# Interface Chemistry of an Antibody Fv Designed Against a Rieske Subunit

The target was the Rieske iron-sulfur subunit of the cytochrome bc1 complex: MTTRATRRTVLLASGAVALAVGCGSEDGGAGTPSDTAEGGGTPGQELLPVADVPVGGGRVLQAEEIVVTQPEEGEFKAFSAVCTHQRCLVSEVADGTINCPCHGSRFRVADGSVERGPATRPLPEERITVDGNTVRRA

The starting binder was an antibody Fv with a heavy chain (HC) and a light chain (LC): VH: QVQLQQPGAELVKPGASVKLSCKASGYTYTDSDSHWVKQRPGRGLEWIGRIDFETGDTAYNEKFKSKATLQVDKPSSTAYMQLSSLTSEDSAVYYCAREASPEYYGMGYWGQGTTLTVSS VL: QAVVTQESALTTSPGETVTLTCRSSTGAVTRVNYANWVQEKPDHLFTGLIGGASNRIPGVPARFSGSLIGDKAALTITGGQTEDEAIYFCALMYNQVWVFGGGTKLTVL

Predicted complex (target, then binder):
Amino acid sequence: MTTRATRRTVLLASGAVALAVGCGSEDGGAGTPSDTAEGGGTPGQELLPVADVPVGGGRVLQAEEIVVTQPEEGEFKAFSAVCTHQRCLVSEVADGTINCPCHGSRFRVADGSVERGPATRPLPEERITVDGNTVRRA
Amino acid sequence: QVQLQQPGAELVKPGASVKLSCKASGYTYTDSDSHWVKQRPGRGLEWIGRIDFETGDTAYNEKFKSKATLQVDKPSSTAYMQLSSLTSEDSAVYYCAREASPEYYGMGYWGQGTTLTVSS
Amino acid sequence: QAVVTQESALTTSPGETVTLTCRSSTGAVTRVNYANWVQEKPDHLFTGLIGGASNRIPGVPARFSGSLIGDKAALTITGGQTEDEAIYFCALMYNQVWVFGGGTKLTVL
């Protein structure tokens, strides 16, 4: 039974997945000395046209790991697309929720709150601006 | 090293049920999925389902929903699959697989398989 | 139900680079299909290689890499070795349900 030591690395990766230690972790999305600890990515980055975000729905940007929603016409919000359960990428926005395909967690388009577990924490909010007809990171 | 231990073979009669086991060692119990996979001779692999070791939540391939029941026993680090109403179509090798880590989501570690023979 | 398609067989030589592909009947394979690559060697010896399309399982040799190329998942073996002769399965996840491809028999001559 000498294999417990090798399991620590996997569990520490899982413990590092509890990166809900907030924006204090260093690398990855949190590891850059970002000018805002709440948001990752490059300020000003163009995400998508406003017209591509359904009213009452949203759009997942897989490469950017962000989901942009429009809960009400003309109101845009954004959240991390990384599910807070086990870091799977959310795959769709449907019927007012942002859906994680791995274990079935759902998050509300309006504020990223958990509608359905197993996730227990909301999706972190991402700052955005709307510049004419374009959604950008703030 | 993670090891998934399965019995090598099971011989059962048609109409019976069987409960296949998969005991993990070297694997600290966490929020991980245990998967089950069927392989018939000369054929590919069929995913049967998975069970979350921490919560007991399951997902099944629709084809197997009425055939397979997944369970876990956390204290012994053992996953179980019960197969019911056995027929010759259930004769196969059954593998368990475990998620290696959240970053690698899927079937990272595999057991050696249990050969199930359903015979009169 | 989705169908996952792989080459049935490929041949390579030691030191060469070979790429195996994995295609979905439902459309392009993306990050949310979490492509897995699994190696089967004789005597039912299964080893996970890649999860999440590109993440190498710890302990897997660096010559194995996973990627998304065009509409497919791909497993690339860079500088293949004779012990890489095996059957390689991909699996794609569709909303909590996994589907395996038919497997690619890789021969190393």
């Amino acid at each position: 039974m000498t294999t417990r030591a090798t399991r620590r690395t996997v569990l520490l990766a899982s413990g590092a997945v509890a990166l809900a230690v907030g924006c204090g972790s260093e690398d990855g999305g949190a590891g850059t000395p970002s000018d805002t600890a709440e948001g990752g990515g490059t300020p000003g980055q163009e995400l998508l046209p406003v017209a591509d975000v359904p009213v009452g729905g949203g759009r997942v940007l897989q490469a950017e790991e962000i989901v942009v929603t429009q809960p009400e016409e003309g109101e845009f919000k954004a959240f991390s697309a990384v599910c807070t359960h086990q870091r799977c990428l959310v795959s769709e926005v449907a019927d007012g929720t942002i859906n994680c395909p791995c274990h079935g967690s759902r998050f509300r388009v309006a504020d990223g709150s958990v509608e359905r577990g197993p996730a227990t924490r909301p999706l972190p909010e991402e700052r955005i601006t709307v510049d004419g007809n374009t959604v950008r990171r703030a | 090293q993670v090891q998934l231990q399965q019995p090598g073979a099971e011989l059962v009669k048609p109409g019976a049920s069987v409960k296949l086991s998969c005991k993990a060692s070297g694997y600290t119990y966490t929020d991980s999925d245990s998967h089950w996979v069927k392989q018939r001779p000369g054929r590919g692999l069929e995913w049967i389902g998975r069970i979350d070791f921490e919560t007991g939540d399951t997902a099944y391939n629709e084809k197997f929903k009425s055939k397979a029941t997944l369970q876990v026993d956390k204290p012994s680090s053992t996953a179980y699959m019960q197969l019911s109403s056995l027929t010759s179509e259930d004769s196969a090798v059954y593998y368990c697989a475990r998620e290696a880590s959240p970053e690698y989501y899927g079937m990272g570690y595999w057991g050696q398989g249990t050969t199930l023979t359903v015979s009169s | 139900q989705a169908v996952v398609t792989q080459e049935s067989a490929l041949t390579t030589s030691p030191g060469e680079t070979v790429t195996l592909t994995c295609r979905s009947s439902t459309g392009a394979v993306t990050r949310v299909n979490y492509a897995n690559w699994v190696q089967e060697k004789p005597d039912h010896l299964f080893t996970g290689l890649i999860g999440g399309a590109s993440n190498r399982i710890p302990g897997v040799p660096a010559r194995f890499s996973g990627s998304l190329i065009g509409d497919k998942a791909a497993l690339t073996i860079t500088g293949g070795q004779t012990e890489d002769e095996a059957i390689y399965f991909c699996a794609l996840m569709y909303n909590q349900v996994w589907v395996f491809g038919g497997g690619t028999k890789l021969t190393v001559l």

All structures and binding effects described here were predicted, and none was measured. Residues are numbered sequentially along each chain, not by an antibody scheme.

The target site comprised the loop residues His85, Gln86, Cys88 to Val90, Pro101 to His103 and Pro118, with helical Gln62 and Ala63 and strand residues including Glu65 and Ser91. Initially, HC Asp33 hydrogen-bonded to target His103, HC Tyr105 and LC Tyr34 lay against target Cys88 and Cys102, and LC Arg31 formed a salt bridge with target Glu65. Each design was made from, and compared with, the best one so far, termed the baseline.

## The heavy-chain loops around target Gln86 and His103

HC Tyr27Asp rendered the binder no more or less sticky in the prediction. Neither residue at this CDR-H1 position held a steady contact with the target, and although the pose shifted, the baseline was retained.

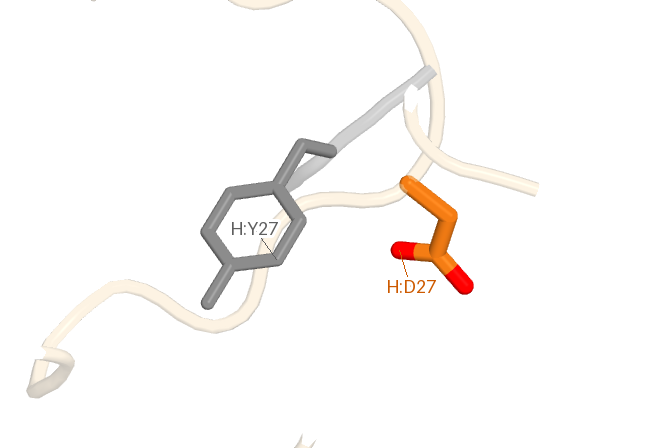
HC Tyr27Asp is shown with the old side chain gray and the new one orange; target residues, blue in other close-ups, are too distant to appear. The close-ups each come from a single predicted structure, whose polar contacts are dashed; only those that persist from model to model count as bonds in the text.

Relative to the baseline, HC Glu99Thr strengthened the predicted association and was carried forward. The glutamate in CDR-H3 had only grazed target Gln86, and threonine made no lasting contact. However, HC Pro102 now rested on target Arg87, while HC Tyr105 exchanged its hydrogen bond to the target Cys102 backbone for bonding and packing with target His103. The smaller, neutral residue may have acted indirectly, letting its loop settle differently.

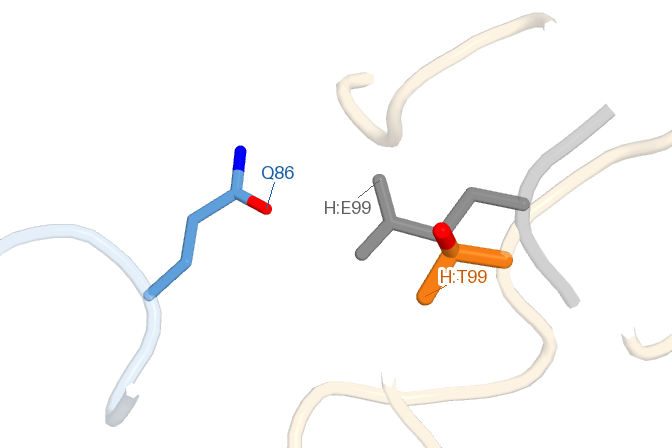
HC Glu99Thr is shown beside target Gln86.

HC Tyr29Phe and HC Asp52Tyr were tried together; modelled binding rose, and both were kept. In CDR-H2, Asp52 had scarcely reached the target, whereas tyrosine packed against target His85 and His103 and hydrogen-bonded to His85 and Gln86. HC Phe29 lacked its predecessor's faint contact with target Gln86. HC Tyr105 regained its bond to target Cys102, and HC Pro102 left target Arg87. Filling the space beside the histidines plausibly helped, although this design did not separate the edits.

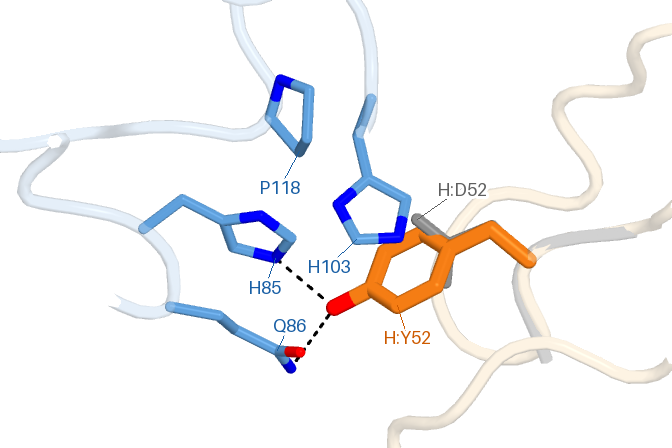
HC Asp52Tyr is shown with target His85, Gln86, His103 and Pro118.

The predicted affinity of the design with HC Asp31Pro and HC Asp33Tyr came out far behind the baseline. HC Asp31 had bonded to target Gln86 through its backbone, and HC Asp33 had bonded to and packed against target His103. The variant could not be placed reliably, so its contacts were unknown. Proline may have constrained the loop, or tyrosine may have crowded the histidine.

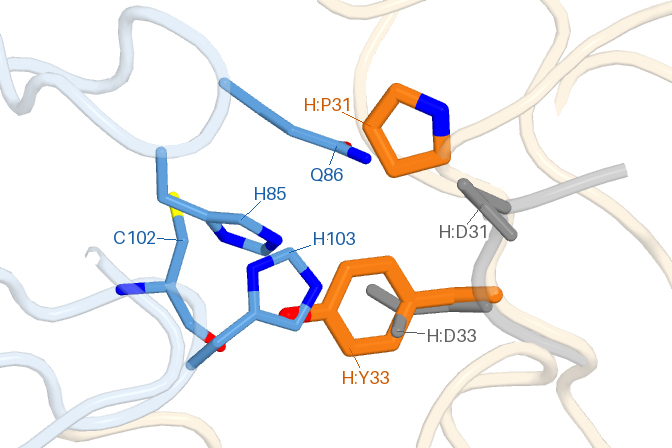
HC Asp31Pro and HC Asp33Tyr are shown with target His85, Gln86, Cys102 and His103.

The design carrying HC Asp33Glu and LC Asn95His lost much of its computed affinity. The longer glutamate still touched target His103 but no longer hydrogen-bonded to it, suggesting that charge alone was insufficient. The LC edit traded a marginal contact with target Pro101 for one with Glu92. Target Gln86 also lost its bond to HC Tyr52 and gained one to HC Asp31. Neither edit could be blamed individually.

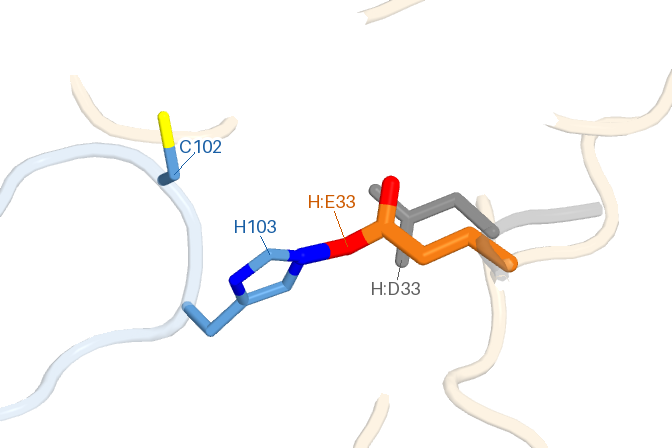
HC Asp33Glu is shown with target Cys102 and His103.

HC Pro102Arg with LC Asn33Asp made the binder far less sticky in the model. The proline had rested against target Gln86, while the asparagine had no stable partner. No dependable pose emerged to explain the loss, although replacing a rigid proline could have disturbed CDR-H3.

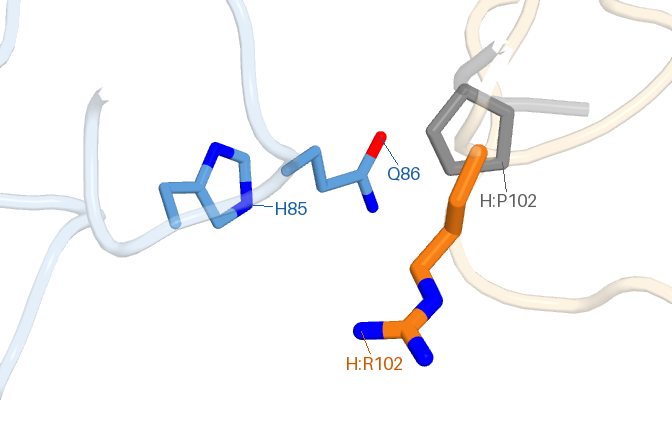
HC Pro102Arg is shown with target His85 and Gln86.

Compared with the baseline, the reversion HC Phe29Tyr weakened the predicted association. Tyrosine formed a hydrogen bond to target Gln86 where phenylalanine had no steady contact, so the contacts did not explain the result. Desolvating the hydroxyl may have cost more than the bond returned. This single edit supported a contribution from HC Phe29 to the earlier paired gain.

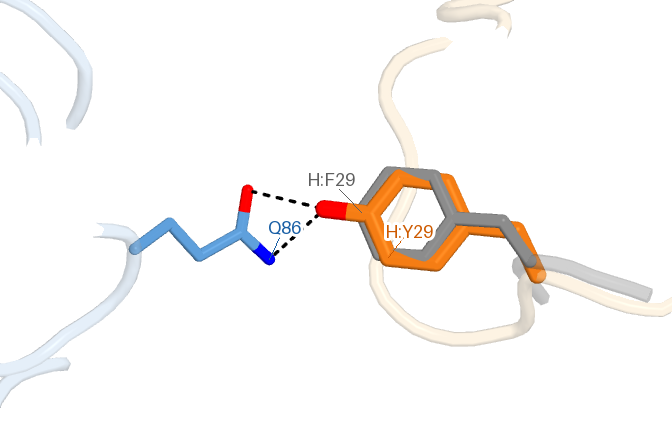
HC Phe29Tyr is shown beside target Gln86.

When HC Tyr104Lys was tried, modelled binding held about steady, and the edit was not adopted. Neither side chain engaged the target consistently, which probably explained why this CDR-H3 position tolerated such different chemistry.

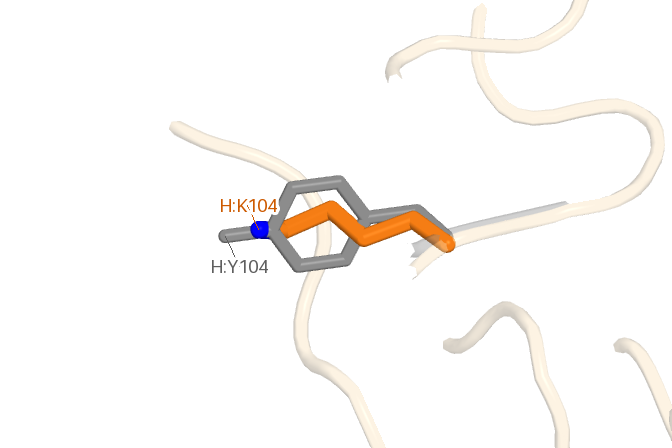
HC Tyr104Lys is shown, with no target residue near enough to draw.

## CDR-H2 and the light-chain contacts

Set against the baseline, the design with HC Asp57Leu and LC Gln96His came out far behind in predicted affinity. Leucine packed against target His103, which the aspartate had only brushed. LC His96 lay against target Pro101 but lacked the glutamine's backbone-to-backbone bond there and its packing with target His103. The pose moved, bringing LC Arg31 near the like-charged target Arg87. HC Asp31 gained a bond to target His85, but HC Tyr52 lost both of its hydrogen bonds and HC Tyr105 lost its bond to target Cys102. These disruptions apparently outweighed the new contacts.

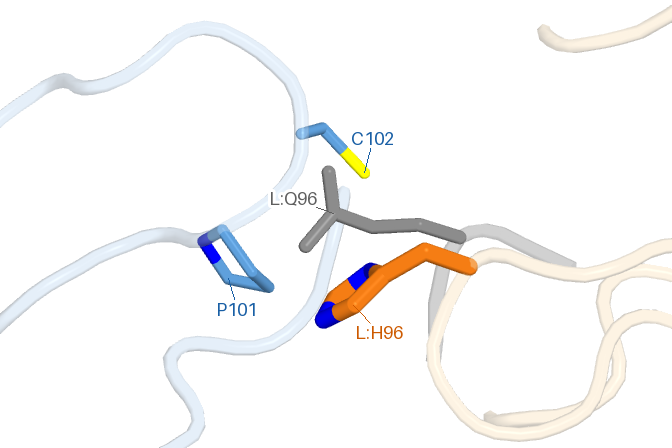
LC Gln96His is shown with target Pro101 and Cys102.

The design combining HC Asp31Glu and HC Tyr52Leu gained predicted affinity and became the baseline. Glutamate preserved the backbone bond to target Gln86. Leucine gave up the tyrosine's hydrogen bonds but still packed against target His85 and His103, and in the shifted pose HC Glu54 bonded to His85. Nonpolar packing therefore seemed sufficient at HC position 52 when a neighbour supplied the polar contact, though the gain belonged to the pair.

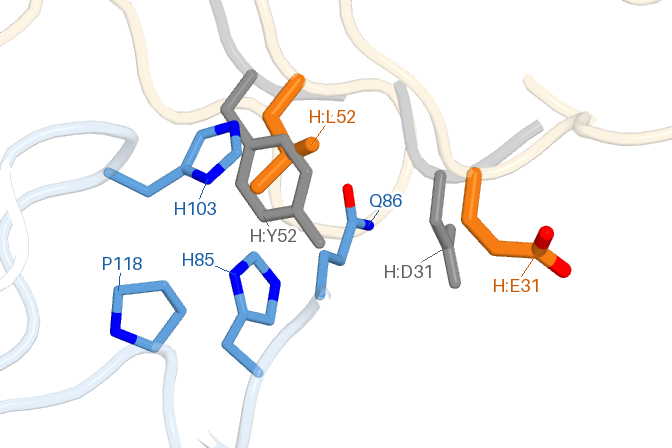
HC Asp31Glu and HC Tyr52Leu are shown with target His85, Gln86, His103 and Pro118.

HC Asp33Thr with LC Tyr34Leu left the binder much less sticky in the prediction. Threonine kept a hydrogen bond to target His103 but lost the packing; leucine kept the packing with target Cys88 and Cys102 but lost the bond to the Leu89 backbone. As the pose changed, HC Leu52 reached target Pro118, but HC Phe29 lost the packing it had by then acquired with target Gln86. Bonds from HC Tyr105 to target His103 and from the LC Arg31 backbone to target Gln62 also disappeared. Each replacement seemed to perform only part of its predecessor's role.

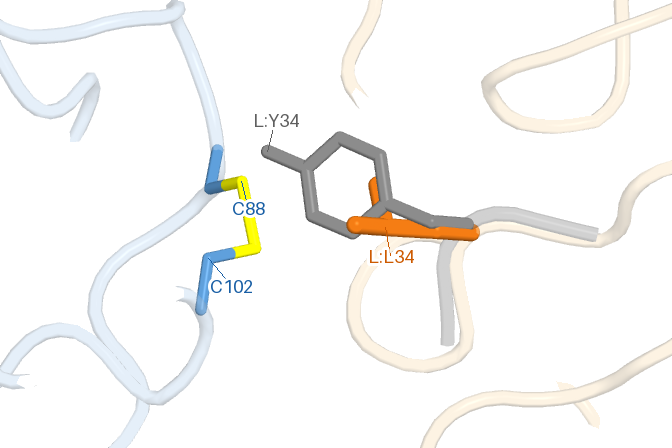
LC Tyr34Leu is shown with target Cys88 and Cys102.

Relative to the baseline, HC Leu52Ala weakened the computed association. Alanine lost the packing against target His85 and His103, and the altered pose lacked both the HC Glu54 bond to target His85 and the HC Phe29 contact with target Gln86. The bulk of leucine probably helped to hold those neighbouring contacts in place.

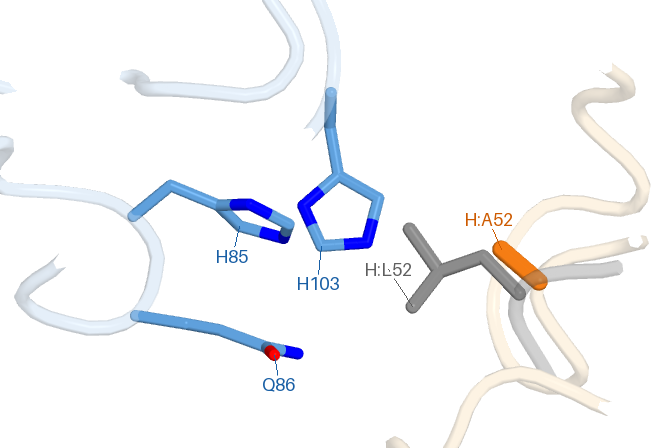
HC Leu52Ala is shown with target His85, Gln86 and His103.

LC Gln96His was tried alone; binding dropped, according to the model. The backbone bond to target Pro101 survived this time, but the pose shifted, and target His103 lost both its packing with this residue and its bond to HC Tyr105. Flexible glutamine appeared to fit beside that histidine better than a rigid ring did.

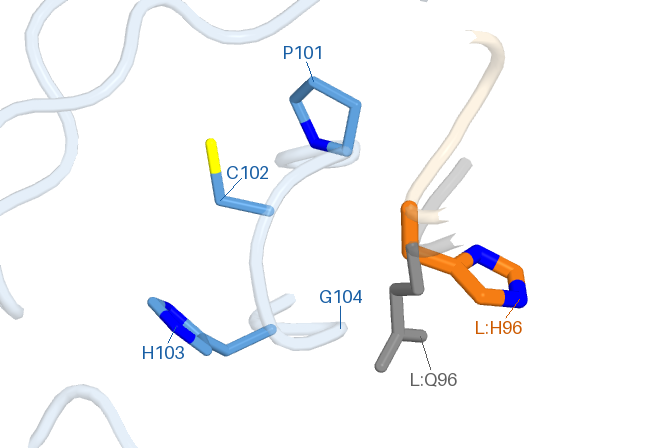
LC Gln96His is shown with target Pro101, Cys102, His103 and Gly104.

The expected affinity of the design with HC Asp33Val and LC Tyr34Phe fell far behind the baseline. No trustworthy pose was obtained, so any explanation rested on chemistry. Valine's side chain could not reproduce the aspartate's bond to target His103, and phenylalanine lacked the hydroxyl that had presumably bonded to the target Leu89 backbone. Either loss could have mattered.

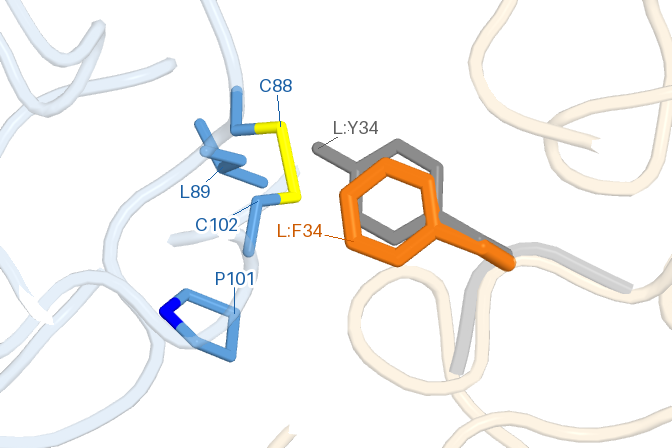
LC Tyr34Phe is shown with target Cys88, Leu89, Pro101 and Cys102.

The design bearing HC Leu52Ile and LC Thr30Ile lost predicted affinity. HC Ile52, branched nearer the backbone than leucine, retained contact with target His103 but not His85. LC Ile30 merely skimmed target Gln62, to which threonine had hydrogen-bonded. In the shifted pose, LC Arg31 also lost its backbone bond to target Gln62 and its packing against Glu65. Both edits may have contributed.

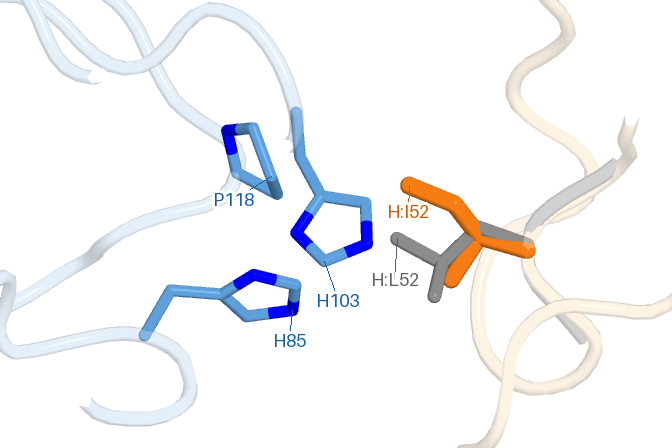
HC Leu52Ile is shown with target His85, His103 and Pro118.

## The interface as a whole

The best design carried HC Tyr29Phe, Asp31Glu, Asp52Leu and Glu99Thr, with the LC unchanged. Its interface was modelled with confidence, and its predicted binding far exceeded that of the starting binder.

Its sequence was: VH: QVQLQQPGAELVKPGASVKLSCKASGYTFTESDSHWVKQRPGRGLEWIGRILFETGDTAYNEKFKSKATLQVDKPSSTAYMQLSSLTSEDSAVYYCARTASPEYYGMGYWGQGTTLTVSS VL: QAVVTQESALTTSPGETVTLTCRSSTGAVTRVNYANWVQEKPDHLFTGLIGGASNRIPGVPARFSGSLIGDKAALTITGGQTEDEAIYFCALMYNQVWVFGGGTKLTVL

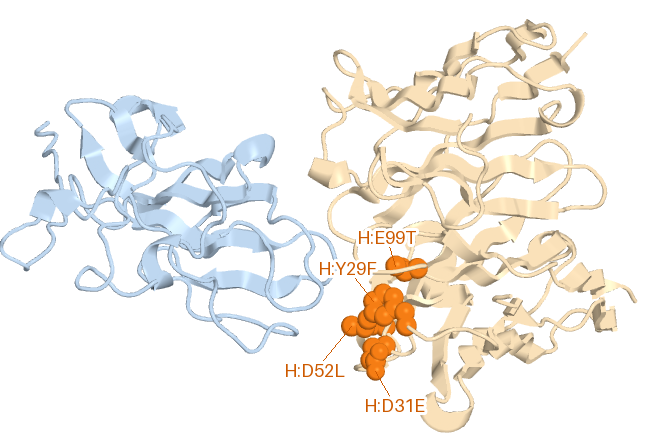
The final complex is shown with the target pale blue, the binder pale orange and the side chains that differ from the start as orange spheres.

The predictions favoured a binder that surrounded target His85 and His103. At HC position 52, this meant a side chain able to pack against both, as leucine did, with HC Glu54 bonding to His85 and HC Asp33, HC Tyr105 and LC Gln96 engaging His103. Near target Gln86, they preferred phenylalanine to tyrosine at HC 29 and threonine to glutamate at HC 99, while either acidic residue at HC 31 supplied the backbone bond. On the LC, the favoured design retained the ring and hydroxyl of Tyr34 beside target Cys88, Leu89 and Cys102, polar Thr30 at target Gln62, and positive Arg31 at target Glu65.

The predictions argued against alanine at HC 52 and histidine at LC 96. Every design that altered HC Asp33, HC Pro102 or LC Tyr34 fared far worse, although always with a second edit present, so conserving them was a reasonable precaution rather than a demonstrated requirement.